The target is the metallopeptidase ImmA from Paenibacillus.

Target sequence: MRLPKQSVLQLLKIYKTNNPFTIASRKGITVLYEQLGDILGYYSTYKRMKFIHLNRDNGESVQRFVIAHELGHVMMHPNLNTPFLRKNTLLSVDRIEREANEFAVELLISDKLLLEGVSIYDAAAACGVPEEVAHLKSKPDGMKASVRKFWTKEDSYFTL

Starting nanobody, numbered sequentially along the chain: QVQLVESGGGLVQAGGSLRLSCAASGFTSSDITMHWYRQAPGKEREWVAAIWWSDGSAHYADSVKGRFTISRDNAKNTVYLQMNSLKPEDTAVYYCNVRDRNYYVSEDSYWGQGTQVTVSA

The predicted pose of the binder on its target:
């Protein structure tokens, strides 16, 4: 099991919810809504206080994904300076950013929805996850062979 | 206990419209998602649309985007699927489904009995 999914499962055990706004609140993280131009959001600290900054011009689905992404950094990358999250670099080859995106996707997309036969791209849409990162969702145990055709190690979006 | 009752299905010519309804009762969470699925004869069930109950945010499968609209009436605990520009390929039994958006709290989901939609050429 990959580190992002392990971190999500541990977090779900602790907080009994996948709601990233609730989790941030219970972790003592202050959520701020600001004008950020082309930045979707970022994480900062000041004197032991923790902040997630959201672009107020984005819809709730995007803001929910950004909080989940930044929570990934909190859980997996606590001692690293992390970059601003931007729409045009959402699909990053940087390992730290890829892991944070994997965390967000694993938190927000239910395994049960996929086990019930919803394709990963339809599940991402239903859960408010950007299409560009939907392929990062790991295959749940017990997934039917008939739905595997949309779940491939090769991401056809990125292999051209 | 949770109960879902679909209605509004029927026979319609291609290019026509139908509106499906799903009346929900007995759910205890305010943070739920309502879904429409469909299943054509001999095919696997496919997801059609979802709406977040709290804010009415709607999401659609690519095959129906631009033709179907999901909406809600919180006062009636009812979800609607407005289906326009119907095609023979939309022929299926349509199912309503409700689940807790906070899936770790409850992994359970609830299904209606379905309503038949038939689109003739």
């Amino acid at each position: 099991m990959r580190l992002p999914k392990q971190s999500v499962l541990q977090l779900l055990k602790i907080y009994k919810t996948n709601n990233p706004f609730t989790i941030a609140s219970r972790k003592g993280i202050t959520v701020l809504y600001e004008q950020l131009g082309d930045i979707l959001g970022y994480y900062s600290t000041y004197k032991r206080m923790k902040f997630i900054h959201l672009n107020r011009d984005n819809g709730e689905s995007v803001q929910r994904f950004v909080i989940a992404h930044e929570l990934g950094h909190v859980m997996m990358h606590p001692n690293l300076n992390t970059p601003f999250l931007r729409k045009n670099t959402l699909l990053s080859v940087d390992r730290i950013e890829r892991e944070a995106n994997e965390f967000a996707v694993e938190l927000l997309i239910s395994d049960k929805l996929l086990l019930e036969g919803v394709s990963i791209y339809d599940a991402a849409a239903a859960c408010g996850v950007p299409e560009e990162v939907a392929h990062l969702k790991s295959k749940p145990d017990g997934m039917k062979a008939s739905v595997r055709k949309f779940w491939t190690k090769e991401d056809s979006y990125f292999t051209l | 206990q949770v109960q879902l009752v679909e209605s509004g299905g029927g026979l319609v010519q291609a290019g026509g419209s139908l509106r499906l309804s799903c009346a929900a009762s007995g759910f205890t969470s305010s943070d739920i998602t309502m879904h429409w699925y469909r299943q054509a004869p001999g095919k696997e069930r496919e997801w059609v649309a979802a709406i977040w109950w709290s804010d009415g945010s709607a999401h659609y499968a690519d095959s129906v985007k631009g033709r179907f609209t999901i909406s809600r009436d919180n006062a009636k605990n009812t979800v609607y699927l407005q289906m326009n520009s119907l095609k023979p390929e939309d022929t299926a039994v349509y199912y309503c489904n409700v689940r807790d958006r906070n899936y770790y709290v409850s992994e359970d989901s609830y299904w209606g009995q379905g309503t038949q939609v038939t689109v003739s050429a």

All structures and changes in binding described here come from computation, not measurement.

The mutant Y104->P/E107->R/S109->G, in CDR3, is predicted to destabilize the complex relative to the starting design. Originally, binder Y104 rests on target L12, the backbone of E107 hydrogen-bonds to target K112, and S109 grazes target K112 and E116. The mutant has no reliable modelled pose, but proline removes an aromatic surface and arginine may repel the lysine.

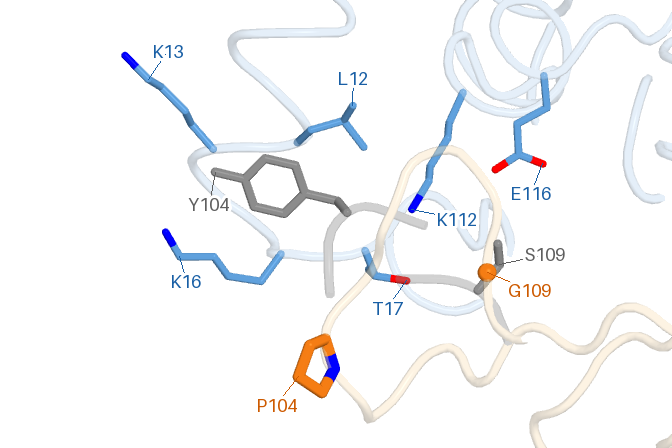
Y104->P and S109->G overlaid on the earlier pose near target L12, K112 and E116, with old side chains gray, new ones orange and target residues blue. Throughout, dashed lines are the polar contacts of just the one model drawn; the text counts only contacts that most of the models share.

D31->I/W52->R/D55->G is expected to reduce affinity. In CDR2, W52 lies against target E60, S61, R64 and C127 and hydrogen-bonds to the backbone of target A126, while D31 in CDR1 contributes little contact. An arginine near target R64 may cost more than is gained by removing binder D55 from beside the like-charged target E60.

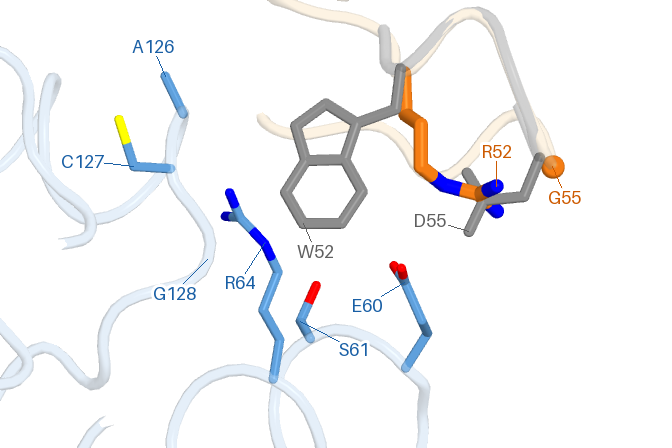
W52->R and D55->G overlaid on the earlier pose near target E60, R64, A126 and C127.

The calculation favors S30->D/R101->N/E107->D, which becomes the best design so far. In CDR3, R101 pairs with target E60 but also sits near the positive target R64; neutral N101 gives up both the attraction and the repulsion. Binder D107 keeps the backbone hydrogen bond to target K112 and adds packing there. The pose shifts, bringing binder N102 onto target T17. Position 30 makes no steady contact, so the CDR3 substitutions are the likelier contributors, although neither is isolated.

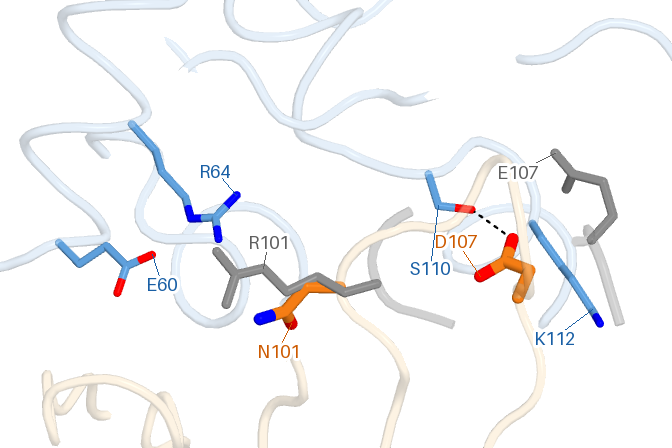
R101->N and E107->D with target E60, R64, S110 and K112.

D31->N/W52->K/R99->Y/Y104->G is expected to be a much weaker binder than the best design so far. Besides altering the marginal D31, it removes the CDR2 tryptophan, the salt bridge from CDR3 residue R99 to target E116, and the ring covering target L12 and K16. Any of these losses could matter.

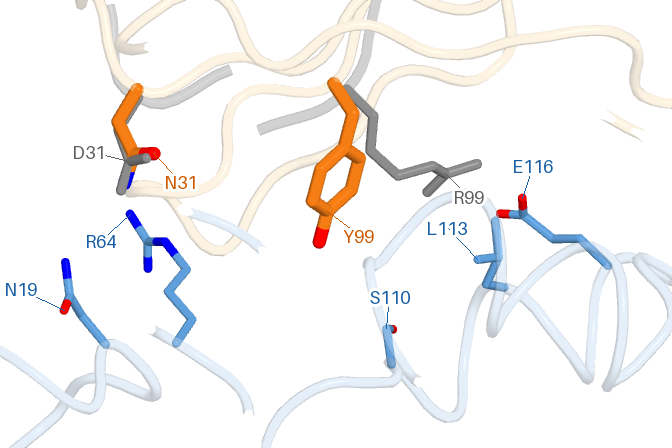
R99->Y and D31->N overlaid on the earlier pose near target N19, R64, L113 and E116.

With T33->L/S54->D/A58->T, the nanobody is far less likely to bind, by the model. The old contacts do not explain this: T33 in CDR1 only brushes target A126, and S54 and A58 in CDR2 have no steady partners. Repulsion between the new aspartate and target E60 is one possibility.

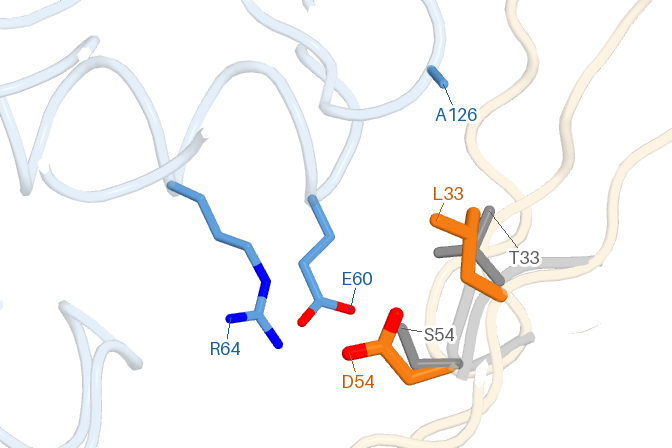
S54->D and T33->L overlaid on the earlier pose near target E60, R64 and A126.

R99->G/Y104->H/V105->I is disfavored by the calculation. Glycine can neither pack against target L113 nor pair with target E116 as R99 does, and histidine offers target L12 a smaller, more polar ring. Binder V105 has only a glancing contact with target K16, so its replacement may matter less.

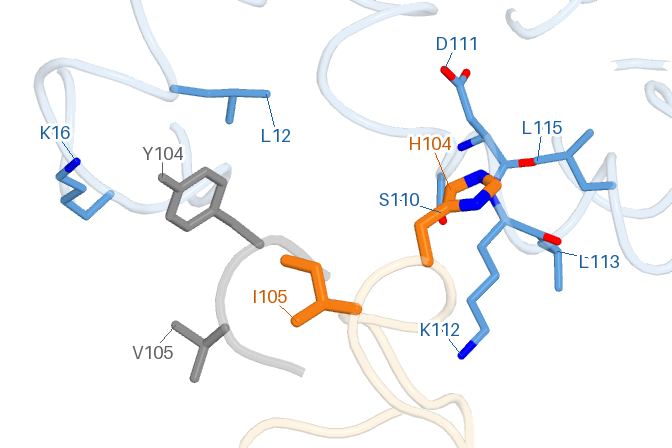
Y104->H and V105->I overlaid on the earlier pose near target L12, K16 and K112.

A50->W/W52->Y/N102->Q/Y104->V is predicted to destabilize the complex severely. The small A50 in CDR2 sits directly against target A126, where tryptophan probably lacks room. The other substitutions alter side chains that meet target R64 and C127, T17, and L12 and K16, respectively, so crowding is only one candidate cause.

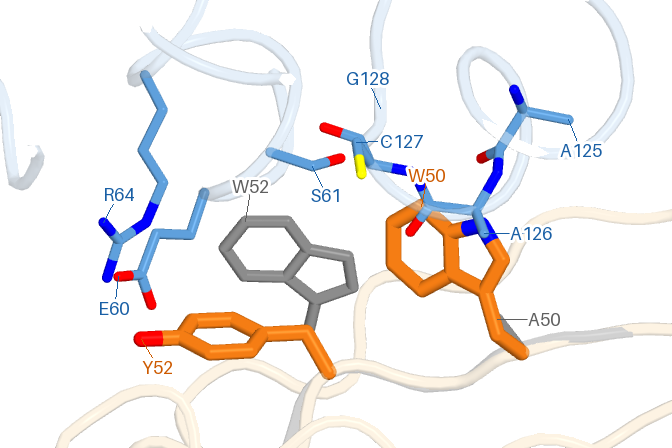
W52->Y and A50->W overlaid on the earlier pose near target R64, A125, A126 and C127.

A50->S/R99->K/Y104->F is expected to enhance affinity, and all three substitutions are carried forward. Binder K99 preserves the packing on target L113 and the salt bridge to target E116. F104, lacking the hydroxyl, stays on target L12 and trades target K16 for K13, while S50 has looser contact with target A126. Binder N101 gains a backbone-to-backbone hydrogen bond with target N18, although N102 leaves target T17 and D107 loses its bond to target K112. No single exchange clearly accounts for the gain.

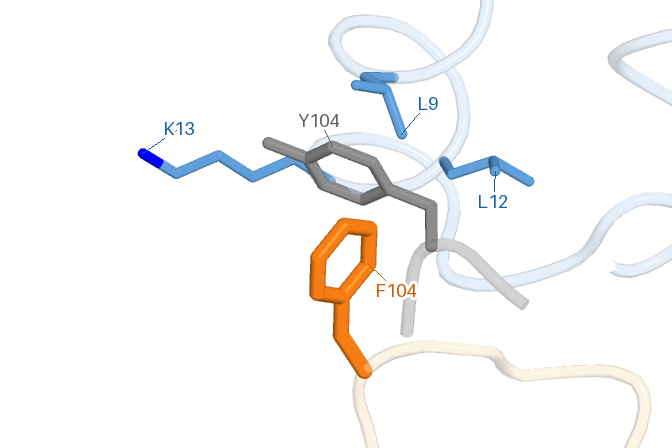
Y104->F with target L9, L12 and K13, the old binder overlaid on the new pose.

The model makes S50->M/S54->I/G56->R/S106->G much less likely to bind. None of the replaced residues has more than a light contact, so lost interactions explain little. Methionine may crowd target A126, as suggested for tryptophan at this position, and replacing G56 could strain CDR2.

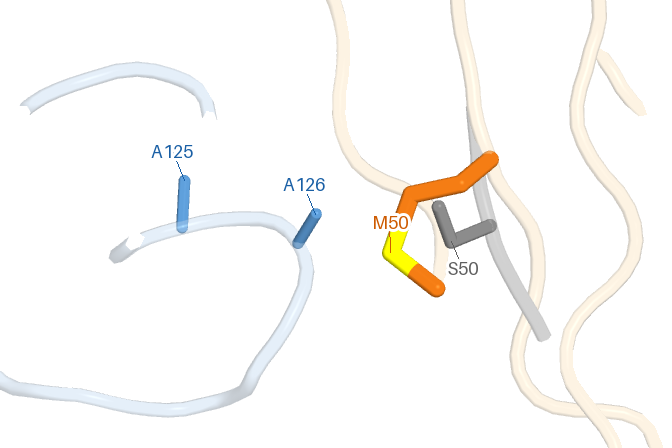
S50->M with target A125 and A126.

K99->R/F104->Y is strongly disfavored by the calculation. This double reversion retains S50, and the pose shifts. Binder R99 keeps the salt bridge to target E116 but does not pack against target L113; Y104 returns to target L12 and K16, and N102 to target T17. The lost leucine contact may contribute, although the contact changes seem small for so large an effect.

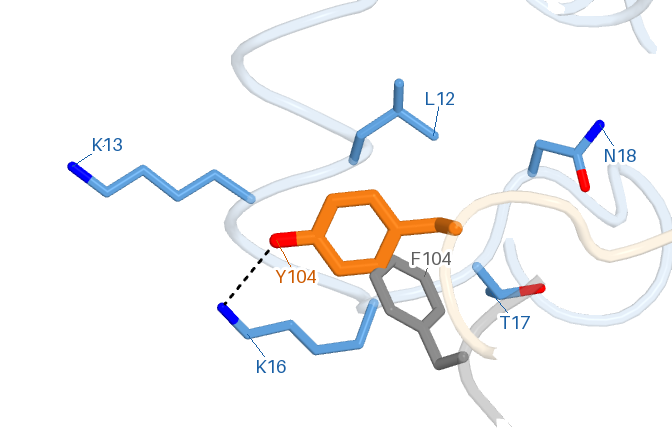
F104->Y with target L12, K13 and K16, the old binder overlaid on the new pose.

W52->F/Y103->D/S106->G is expected to reduce affinity sharply. In CDR3, Y103 nestles against target L12, N18 and S110, hydrogen-bonding to N18 and to the backbone of target L107 and S110. Aspartate is probably too short and too polar to fill this site. Phenylalanine also lacks the ring NH with which W52 can bond to target A126, whereas binder S106 has little contact to lose.

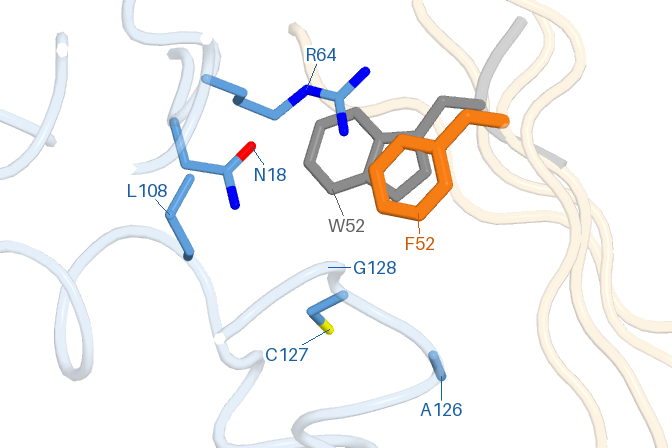
W52->F with target R64, A126 and C127.

A much weaker binder is expected from S57->G/F104->P. Glycine removes the hydrogen bond from S57 in CDR2 to target R64, and proline removes the ring lying on target L12 and K13. Both also change backbone flexibility, which may disturb the loops.

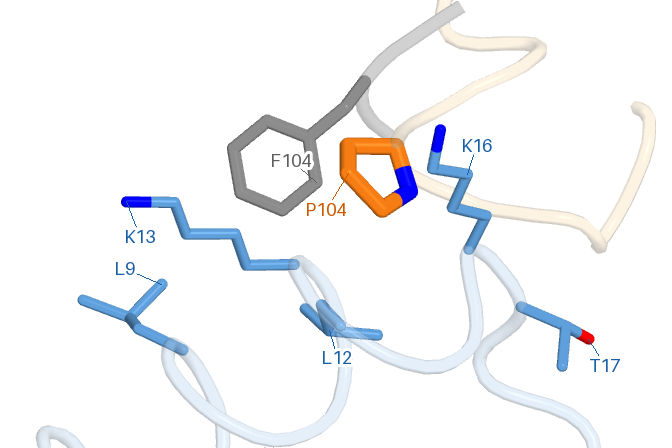
F104->P with target L9, L12, K13 and K16.

T33->I/K99->R/F104->Y/S106->N is predicted to stabilize the complex and becomes the best design so far. In a shifted pose, binder R99 engages both L113 and E116 of the target, and Y104 covers target L12, K16 and T17. Binder D31 exchanges a hydrogen bond to target T17 for a salt bridge to target R64, despite approaching target E60, and binder H35 meets target A126. Binder Y37 loses its packing on target V118, and D55 its salt bridge to target R64.

The same reversions at 99 and 104 are strongly disfavored on their own, so I33, N106 or both make the difference. Their effect is probably indirect, since I33 only skims target A126 and N106 has no steady contact.

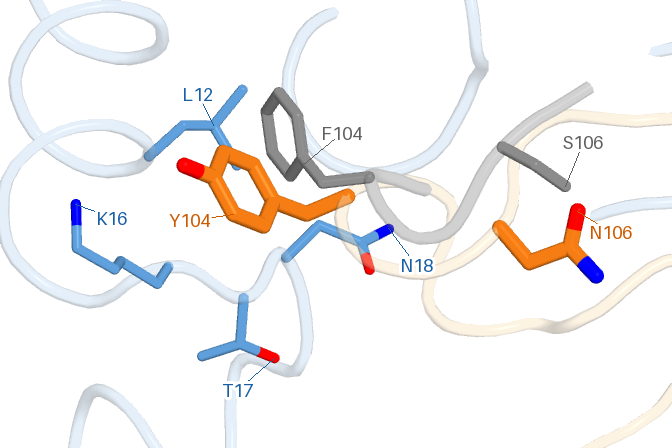
F104->Y and S106->N with target L12, K16 and T17, the old binder overlaid on the new pose.

The calculation heavily disfavors I33->P/D55->G/R99->I/S109->E. Target E116 loses both its salt bridge with binder R99 and its hydrogen-bond partner S109, and the incoming glutamate would probably repel it. Binder D55, which bonds to the backbone of target E60, is also removed, and proline may distort CDR1.

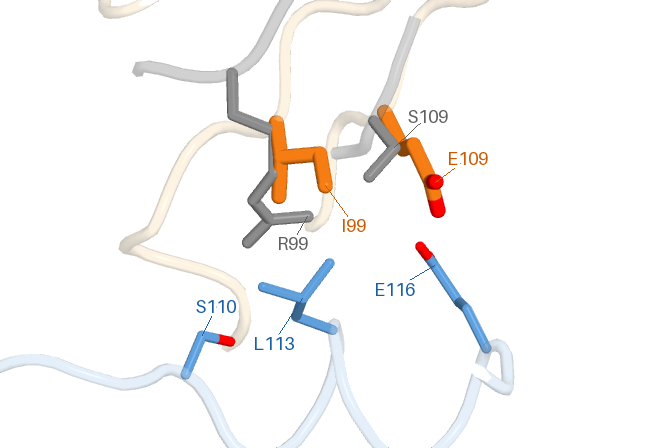
R99->I and S109->E overlaid on the earlier pose near target S110, L113 and E116.

D31->E/N102->D/D108->R is expected to lower affinity greatly. In CDR3, D108 forms a salt bridge with target K112, which charge reversal would turn into a repulsion. Binder N102 hydrogen-bonds to target T17 and the N18 backbone, and aspartate lacks its amide donor. E31 keeps the charge that pairs with target R64 but changes its reach.

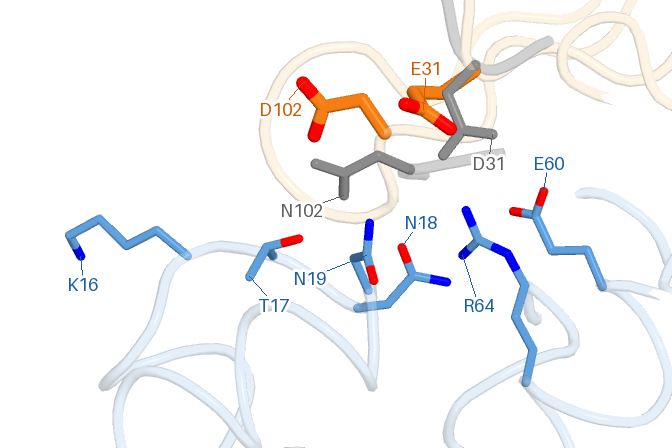
D31->E and N102->D overlaid on the earlier pose near target T17, N18, E60 and R64.

For S50->K/Y103->T/Y104->M, the prediction is a large destabilization of the complex. The two tyrosines together cover target L12, K16, T17, N18, L107 and S110, and Y103 bonds to the backbone of target E106 and L107. Threonine and methionine are unlikely to reproduce that surface, while lysine again puts a long side chain near target A126.

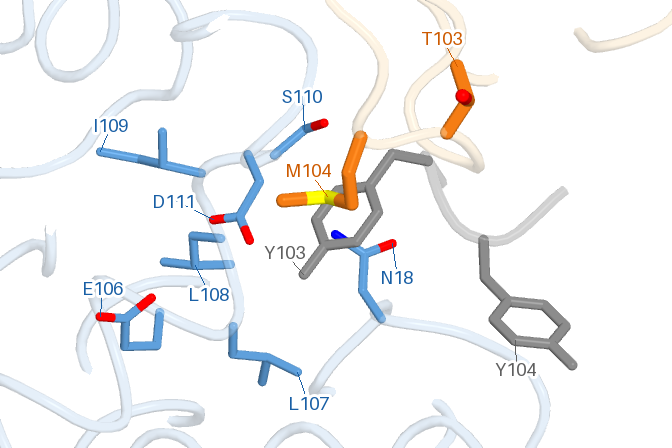
Y104->M and Y103->T overlaid on the earlier pose near target N18, E106, L107 and S110.

H35->N/S50->A is expected to be a stronger binder and is kept. Binder A50 packs against target A126 again, while N35 in CDR1 touches it more lightly than histidine does. W52 regains its bond to the A126 backbone, framework Y37 returns to target V118, and binder H59 settles on target A125. Hydrogen bonds from binder W47, H59 and Y103 to target D122, S61 and N18, respectively, are lost. A better nonpolar fit around target A126 plausibly outweighs those losses, although the two substitutions cannot be separated.

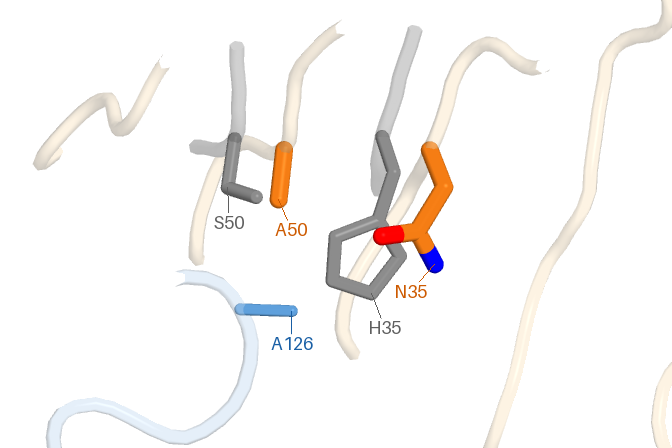
S50->A and H35->N with target A126.

This mutant is the best design overall and is predicted to bind far better than the starting nanobody. Its net substitutions are S30->D/T33->I/H35->N/R101->N/S106->N/E107->D.

Final sequence: QVQLVESGGGLVQAGGSLRLSCAASGFTSDDIIMNWYRQAPGKEREWVAAIWWSDGSAHYADSVKGRFTISRDNAKNTVYLQMNSLKPEDTAVYYCNVRDNNYYVNDDSYWGQGTQVTVSA

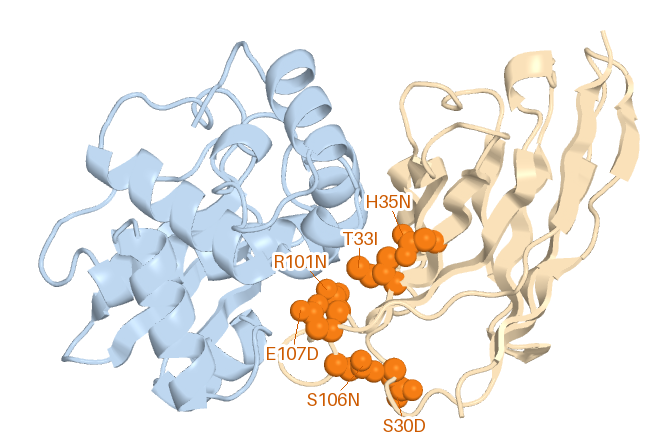
The final complex, with the target pale blue, the binder pale orange and side chains that differ from the start as orange spheres.

Against ImmA, the predictions favor a binder with aromatic anchors in two loops. CDR2 supplies tryptophan at 52, which packs against target R64 and C127 and bonds to the A126 backbone. CDR3 supplies tyrosine at 103, reaching the backbone of target E106 and L107, and tyrosine or phenylalanine at 104, lying on target L12. A small residue at 50, alanine in the best design, suits target A126, while framework Y37 and W47 extend the packing to target V118, D122 and A125.

Around these anchors, the favored designs match the target's charges. Arginine or lysine at 99 pairs with target E116, supported by serine at 109, and aspartates at 108 and 31 pair with target K112 and R64. Neutral asparagines at 101 and 102 follow the target loop at T17 and N18. The better choice at 99 and 104 depends on the rest of the binder, including positions with almost no target contact.

The predictions disfavor mutants that place bulk at 50, replace W52 or Y103, remove the six-membered ring at 104 or the positive charge at 99, or set like charges against target K112 or E116. Because every mutant combines several substitutions, these preferences for individual positions remain inferences.